# Fitting a minibinder to bacterial uracil-DNA glycosylase

A surface that mixes polar loops with nonpolar patches sets a binder two tasks: it must supply partners for the polar groups it covers, and match the shape of the greasy ones. This site on bacterial uracil-DNA glycosylase, the repair enzyme that removes uracil from DNA, posed both.

Target sequence: MPQTWSEVLSEEKSKPYFKQLLEFVDAQRAEGNIIYPPKSQVFNAISLTPFNEIKVVILGQDPYHGPNQANGLAFSVNEGIALPPSLKNIYKEIESDIGQPCGNNGDLSHWAKQGVLLLNTVLTVQHGLAHSHKNKGWETFTDRVISSLNSAPQHIVFLLWGAHAQKKAALIDQQKHTILKAPHPSPLSAHRGFLGCKHFSLANKALIKNNQSTIEWCK

Starting minibinder: HLTEEERVAALNRAVLKLIEKGEIDVAGIFAIVKEAAKGITDPDVMEMLYTLQEQLVDMRLNPAEPKDDEAGSPDAGLSYMEVFEKFLAQ

A model of the two together, with the target as the first chain:
């Protein structure tokens, strides 16, 4: 069984889709466009959460397209930035589910360091142009990231919020891993069952059942 | 006739102009996006609209000029492939 991201992802370097994708993003910066997140953070989700230490996966779509927001982690914003509506609803459900308020710090790096892979399916975006790097090849890469977890040594809990994330269930070995589904935490959908879903306690129960340490969701 | 995805992109540009002019607040962003959601049938496009709403709200609440944060970064001179290779070498 592979133990590292290098073992499962190094072969992507030689694939035409990945070369073309990374050349596209390089060209965007060379043309003077401002691209988020900062280049050093584009792989932050997989850098902060080693392959063999992943306990929970949460999927997002693409990075925030405003200045100082995106840090390479899905749903996360830098400290000092106002909580986006989806993250407010996530914190509301954590408080309801586990009885602890999470406060106003939107930086989810502390989840990543505990084994929560916060993966956007598209990893870059042009300033002010949401979804501008969709269908450039990021989805092929992040599908490979997701499917590689079927070979991980450990059990993993996938939190699939909304239709986009739930389509990724087809890539996941449900005999090995646990899938929990709910509506998206956006205000447009959260009252359809994200609020009350109890995913934070249910994830920890699944981890305990598999002899894994739990996630401390609020600091 | 615009596709659903093209309508979402056009909405993004229109609301950004209103934000820049100071002519829309958070409640207005929610209202426009809620109305646009009524015309969306593709679940993937609907979730693009969800992420767009969040990003527009944040830009309204945290107005700042676009800034290239890469200047002075240790990775500023690297290609994205070199950044990926650096990640793999960790």
């Amino acid at each position: 069984m592979p133990q590292t991201w290098s073992e499962v992802l190094s072969e992507e370097k030689s694939k035409p889709y990945f070369k073309q994708l990374l050349e596209f993003v390089d060209a965007q910066r060379a043309e003077g466009n401002i691209i988020y997140p900062p280049k050093s953070q584009v792989f932050n989700a997989i850098s902060l959460t080693p392959f063999n230490e992943i306990k929970v996966v949460i999927l997002g779509q693409d990075p925030y397209h405003g200045p100082n927001q995106a840090n390479g982690l899905a749903f996360s914003v830098n400290e000092g930035i106002a909580l986006p509506p989806s993250l407010k609803n996530i914190y509301k459900e954590i408080e309801s589910d586990i009885g602890q308020p999470c406060g106003n710090n939107g930086d989810l790096s502390h989840w990543a360091k505990q084994g929560v892979l916060l993966l956007n399916t598209v990893l870059t975006v042009q300033h002010g142009l949401a979804h501008s790097h969709k269908n450039k090849g990021w989805e092929t890469f992040t599908d490979r990231v997701i499917s590689s977890l079927n070979s991980a040594p450990q059990h993993i809990v996938f939190l699939l919020w909304g239709a986009h994330a739930q389509k990724k269930a087809a890539l996941i070995d449900q005999q090995k891993h646990t899938i929990l589904k709910a509506p998206h935490p956006s205000p447009l959908s959260a009252h359809r069952g994200f609020l009350g879903c109890k995913h934070f306690s249910l994830a920890n129960k699944a981890l305990i059942k598999n002899n894994q340490s739990t996630i401390e969701w609020c600091k | 006739h615009l596709t659903e995805e093209e309508r979402v992109a056009a909405l993004n540009r229109a609301v950004l102009k209103l934000i820049e002019k100071g002519e829309i607040d958070v409640a207005g962003i929610f209202a426009i996006v809620k109305e646009a959601a009524k015309g969306i049938t593709d679940p993937d496009v609907m979730e693009m609209l969800y992420t767009l709403q969040e990003q527009l709200v944040d830009m309204r609440l945290n107005p700042a000029e676009p800034k290239d944060d890469e200047a002075g970064s240790p990775d500023a001179g690297l290609s994205y492939m070199e950044v990926f290779e650096k990640f793999l070498a960790q």

The 90-residue binder laid helix 3 across a region rich in histidine, serine and proline, including target H65, P85, S86 and H164. A long loop then led to helix 4, which faced hydrophobic target residues such as L9, F18 and F43.

Structures and effects alike were computed, not measured, with each effect judged by comparing predicted interfaces. Every round modified the current lead, the best design up to that point, and was compared with it.

## Round 1: D44E

With D44E in helix 3, the binder scored above the starting design. Aspartate had formed a salt bridge with target K167. Glutamate, one methylene longer, kept that bridge, hydrogen-bonded to target H164 and lay against A163. The added reach probably helped, although contacts also shifted elsewhere: binder E5 and P43 gained partners, while E47 and T51 lost hydrogen bonds. This variant became the current lead.

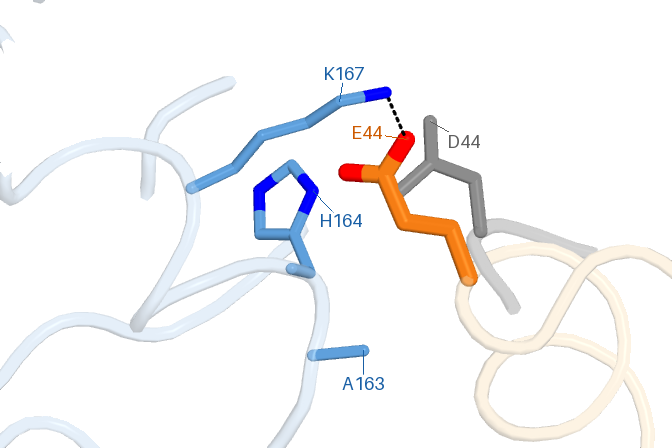
D44E beside target A163, H164 and K167, with the old side chain in gray, the new one in orange and target residues in blue. Throughout, dashed lines are the polar contacts of just the one model drawn; only those that persist from model to model count as bonds in the text.

## Round 2: D69A

The loop replacement D69A left predicted affinity essentially unchanged. Both aspartate and alanine touched target P38, and the backbone of binder A76 gained a hydrogen bond to target K39. The carboxylate appeared dispensable, but removing it was no advantage in itself, so D69 stayed.

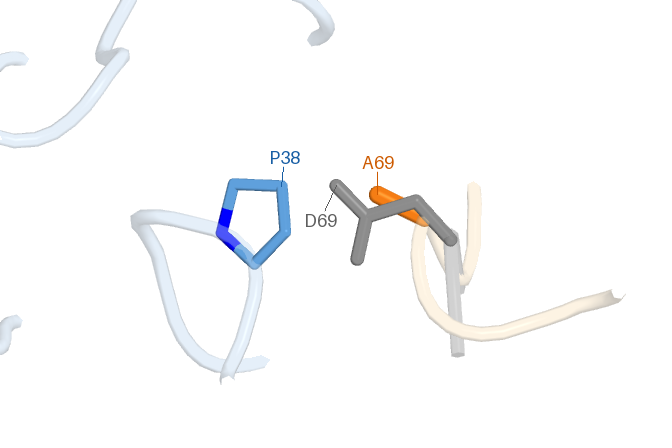
D69A next to target P38.

## Round 3: P66K

Predicted affinity decreased with P66K, in the same loop. Proline had rested against target H127, and lysine reached both H127 and I34, while binder E5 lost a hydrogen bond to target N135. The local contacts did not explain the decline. One possibility is that proline's ring held the loop in a useful shape that flexible lysine could not maintain. P66 was retained.

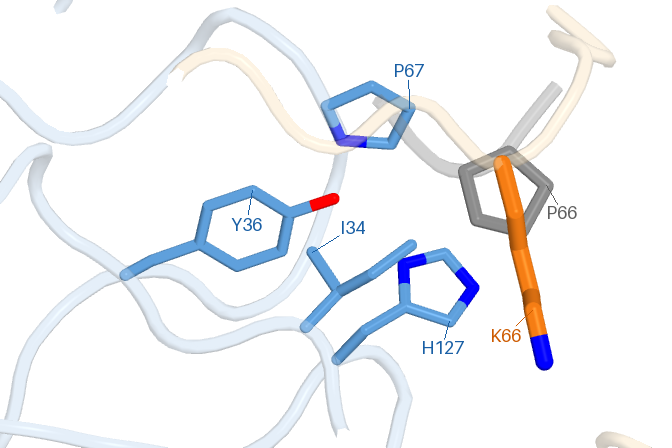
P66K among target I34, Y36, P67 and H127.

## Round 4: D69P

D69P scored above the current lead. Where aspartate had met only target P38, proline also met Y36, and binder P66 now touched target I34. The A76 backbone bond appeared again, while binder E70 and Y80 lost polar links to target R29.

Alanine had also removed the charge and gained the A76 bond, without benefit. The improvement therefore probably came from proline's ring, which restricts the backbone and offers a nonpolar surface suited to an aromatic neighbor. D69P was carried forward.

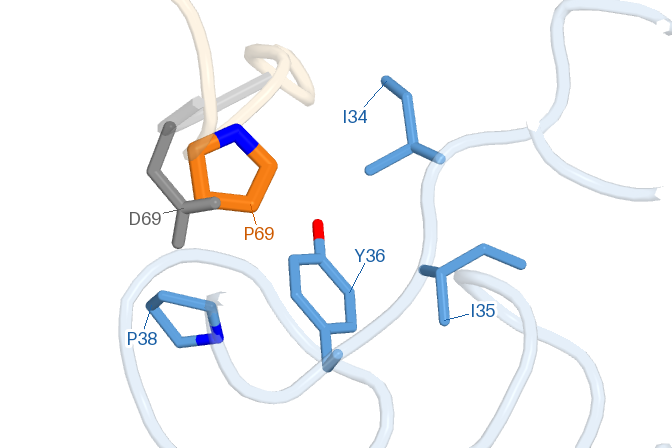
D69P alongside target I34, I35, Y36 and P38.

## Round 5: D58L

In helix 3, D58L increased predicted affinity. Aspartate's hydrogen bond to target Q69 gave way to leucine's contacts with Y64, Q69 and P84. An aromatic ring and a proline make good neighbors for a branched hydrocarbon, which is also cheaper to remove from water than a carboxylate. That match plausibly outweighed the lost bond.

Farther away, binder N12, F30 and K34 gained contacts with target H65, P85 and L188, respectively, while binder E5 lost some. L58 joined the current lead.

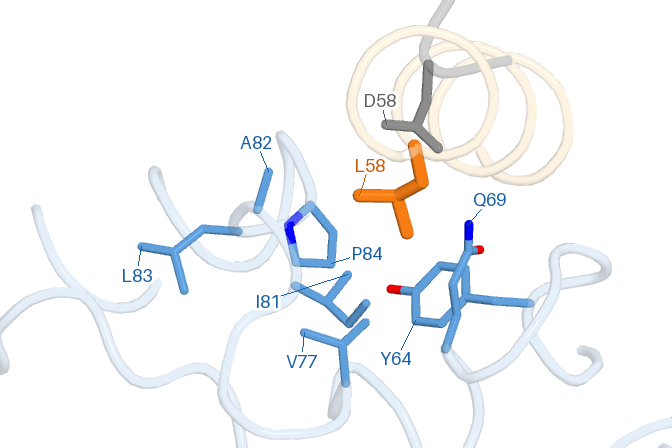
D58L with nearby target residues, including Y64, Q69 and P84.

## Round 6: R13Y and E54I

Together, R13Y and E54I scored about level with the current lead. Position 13, in helix 1, had no lasting contact with the target in either form. In helix 3, E54 had hydrogen-bonded to target Y64 and S86, whereas isoleucine simply leaned against S86 and S186. Binder Q55 also lost its bond to target H65. Easier burial of isoleucine may have offset the missing bonds, but neither replacement was tested alone. Neither was kept.

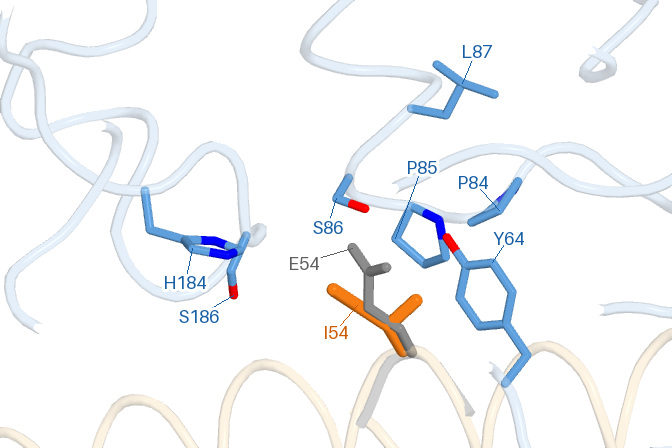
E54I with surrounding target residues, including Y64, P85, S86 and S186.

## Round 7: E5P

E5P, early in helix 1, made no appreciable difference to predicted affinity. Glutamate had formed a salt bridge with target K134, and proline found no steady partner. Salt bridges near solvent often contribute little because water competes for both charges, which may have been the case here. The current lead kept E5.

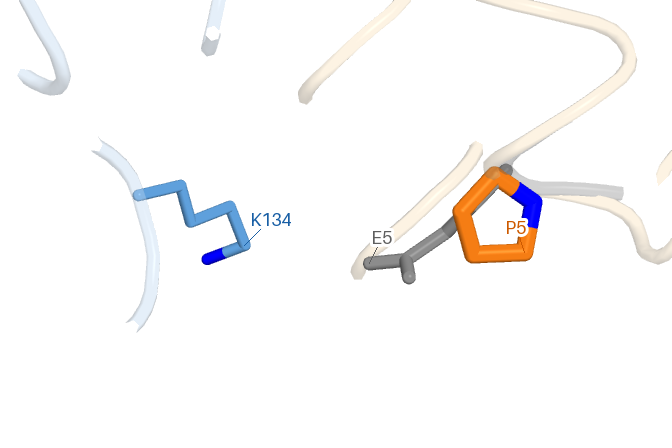
E5P and target K134.

## Round 8: F84L

Predicted affinity held steady with F84L in helix 4. Phenylalanine had spanned target L9, K13, F18, F43 and F141, but the smaller leucine reached only F18 and F43. Among several neighboring changes, binder E85 gained a salt bridge with target K13 and binder L88 met target W5. These adjustments may have compensated for the smaller side chain. F84 remained.

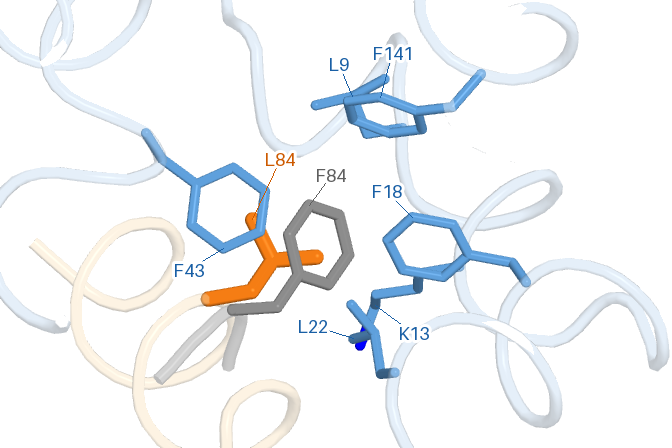
F84L facing target L9, K13, F18, L22, F43 and F141.

## Round 9: Y50F

The helix 3 replacement Y50F scored on a par with the current lead. Both rings lay against target H184, S186, L188 and S189, suggesting that the ring supplied the contact and tyrosine's hydroxyl added little. Binder N12 lost its hydrogen bond to target H65 at no evident cost. Y50F was not adopted.

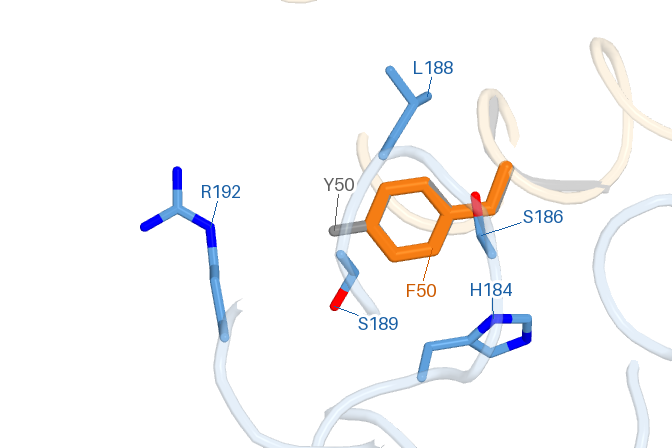
Y50F near target H184, S186, L188, S189 and R192.

## Round 10: E70D

Shortening a loop side chain through E70D left predicted affinity about where it was. Glutamate had touched target R29 and K39 and hydrogen-bonded to the K39 backbone. Aspartate preserved that bond, touched P38 and formed a salt bridge with R29. The new charge pair brought no net benefit, so either acid seemed adequate, and E70 stayed.

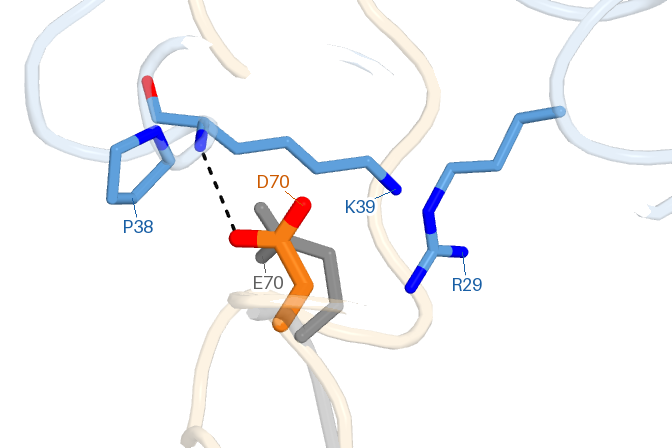
E70D beside target R29, P38 and K39.

## Round 11: E47D and E54D

The paired helix 3 replacements E47D and E54D scored above the current lead. D47 reproduced glutamate's contacts, including hydrogen bonds to the backbone of target A163 and H164. These residues begin a helix, where exposed amide groups commonly welcome a carboxylate. D54 kept the bonds to the side chain and backbone of target S86, lost the one to Y64 and added contact with P84.

Nearby, binder Q53 gained a hydrogen bond to target S186 and the binder's M48 backbone gained one to target Q61, while binder Q55 lost its bond to target H65. Shorter acids may have let helix 3 settle more snugly, but the gain could not be assigned to either alone. Both were carried forward.

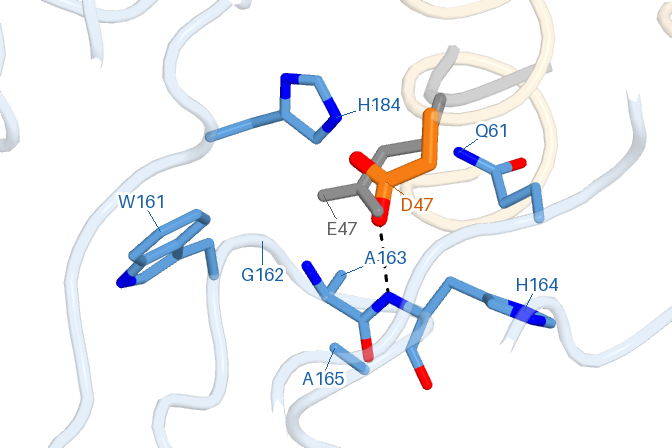
E47D with nearby target residues, including Q61, G162, A163 and H164.

## Round 12: F87V

F87V, in helix 4, scored much like the current lead. The aromatic ring had touched target W5, F43, I46 and S47, whereas valine retained only F43. Binder L88 picked up contact with W5, perhaps covering part of the loss, though other neighbors lost contacts too. The current lead kept F87.

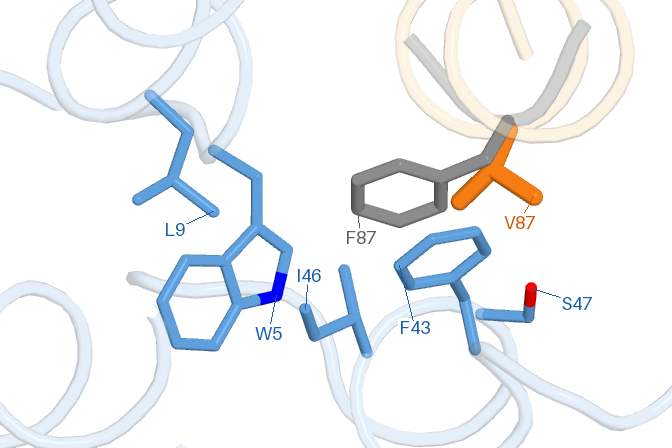
F87V facing target W5, L9, F43, I46 and S47.

## Round 13: F30W and F84W

Enlarging two rings with F30W and F84W produced no clear change in predicted affinity. In helix 2, position 30 traded target P85 for P187 and L188. In helix 4, W84 kept phenylalanine's hydrophobic partners and exchanged target K13 for I46. The extra bulk seemed to redistribute contacts without improving the overall fit, and the pair was set aside.

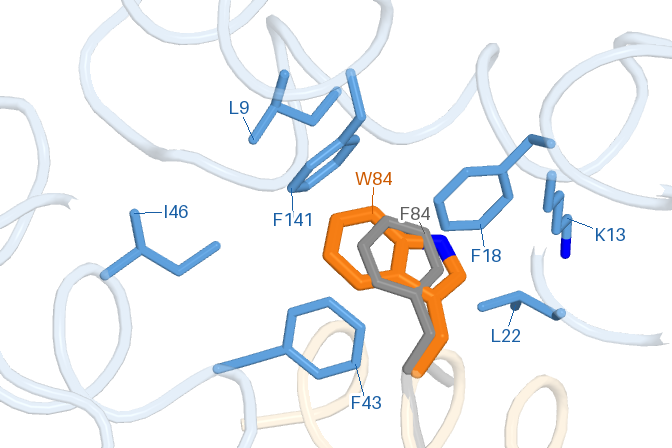
F84W among target L9, K13, F18, L22, F43, I46 and F141.

## Round 14: S79K

With S79K, just before helix 4, the binder scored about the same as the current lead. Serine had only grazed target D26. Lysine made fuller contact but formed no salt bridge, despite the opposite charges. Any attraction may have been balanced by the cost of restraining a long, flexible side chain. S79 was retained.

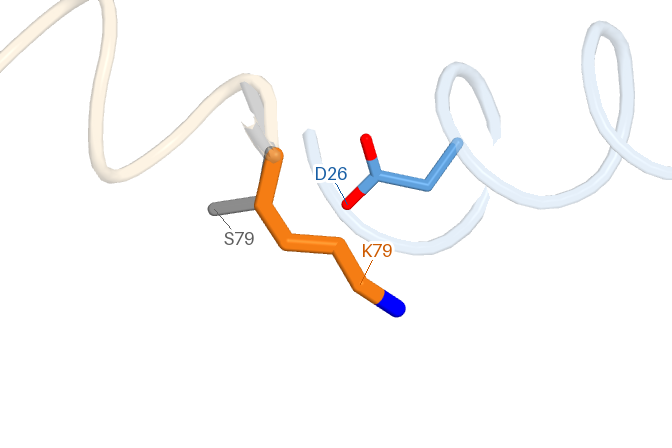
S79K next to target D26.

## Round 15: E44I

Predicted affinity was little altered by E44I. Isoleucine gave up the hydrogen bond to target H164 and the salt bridge with K167, and sat against A163 and H164. Since glutamate had scored above aspartate, and isoleucine now matched glutamate, contact around H164 probably mattered more than negative charge. E44 stayed in the current lead.

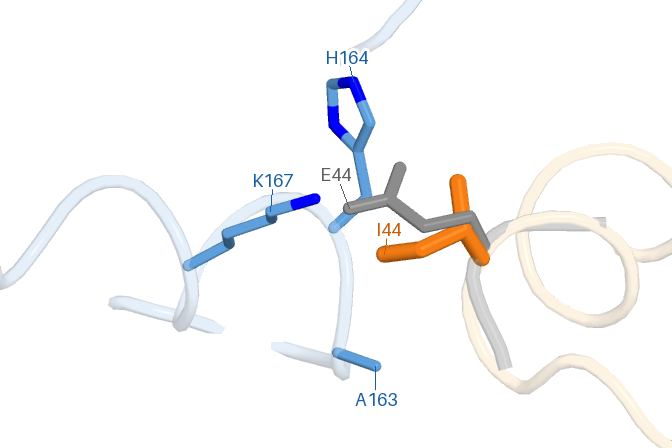
E44I beside target A163, H164 and K167.

## Round 16: F84W

On its own, F84W scored level with the current lead. Tryptophan again gained target I46 and lost K13 while keeping L9, F18, F43 and F141. Binder Y80 and E85 lost contact with target V42 and K13, respectively. The result suggested that round 13 had combined two roughly neutral replacements, with no hidden gain cancelled by a loss. F84 was kept.

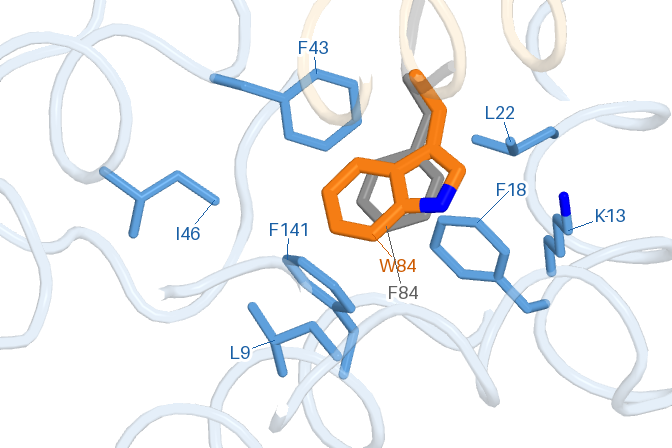
F84W facing target L9, K13, F18, L22, F43, I46 and F141.

## Round 17: F87S

F87S left predicted affinity roughly unchanged. Like valine, serine kept only target F43 from phenylalanine's partners, and binder L88 again gained target W5 and lost K13. Tolerance of even a small polar residue implied that this position, near the end of the chain, contributed less than its contacts suggested. The replacement was not carried forward.

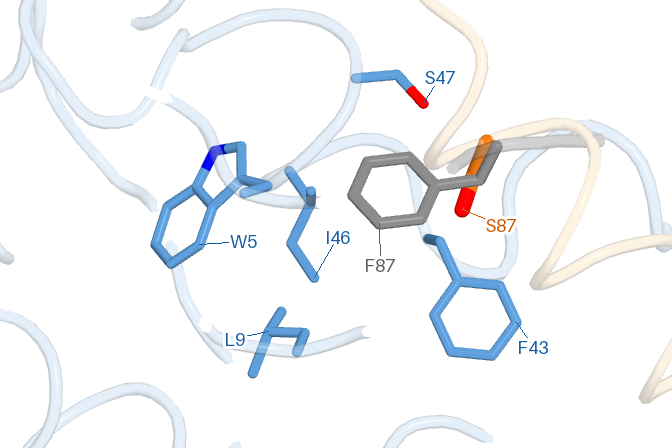
F87S near target W5, L9, F43, I46 and S47.

## The design with D44E, E47D, E54D, D58L and D69P

The best design overall was the lead established in round 11. It scored far above the starting design, and its interface was predicted with confidence.

Final sequence: HLTEEERVAALNRAVLKLIEKGEIDVAGIFAIVKEAAKGITDPEVMDMLYTLQDQLVLMRLNPAEPKDPEAGSPDAGLSYMEVFEKFLAQ

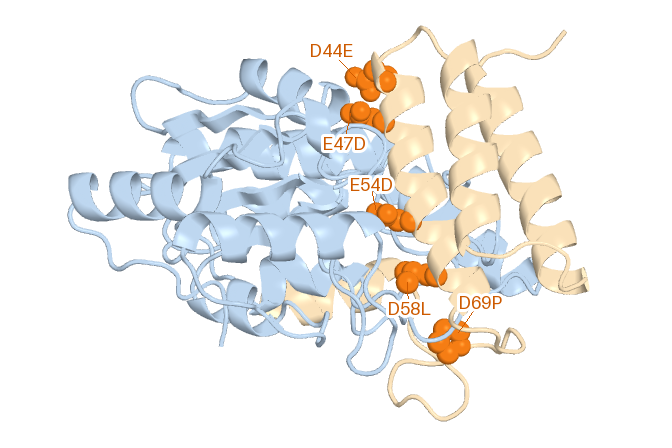
The whole final complex, with the target in pale blue, the binder in pale orange and side chains that differ from the start as orange spheres.

## What the predictions favored at this site

The gains came from replacements in helix 3 and the loop after it. The predictions favored aspartates at binder positions 47 and 54, tested as a pair, where they could hydrogen-bond to the target backbone at A163, H164 and S86. Position 58 suited a nonpolar side chain against target Y64 and P84. Position 44 suited one that reached target H164, whether glutamate or isoleucine, and either aromatic ring tried at position 50 served. In the loop, proline was preferred at both 66 and 69.

Helix 4 supplied a broad hydrophobic face through binder Y80, M81, F84, F87 and L88. Position 84 accepted smaller and larger nonpolar residues, and 87 accepted even serine. The other three were never varied, so their importance rested on modelled contacts alone.

The choices to avoid, by these predictions, were lysine in place of binder P66 and aspartate at 44, 58 or 69. Larger rings and extra charge pairs offered no automatic benefit. The predictions favored acids sized to their backbone partners, hydrocarbon against the target's rings, and a loop braced by prolines.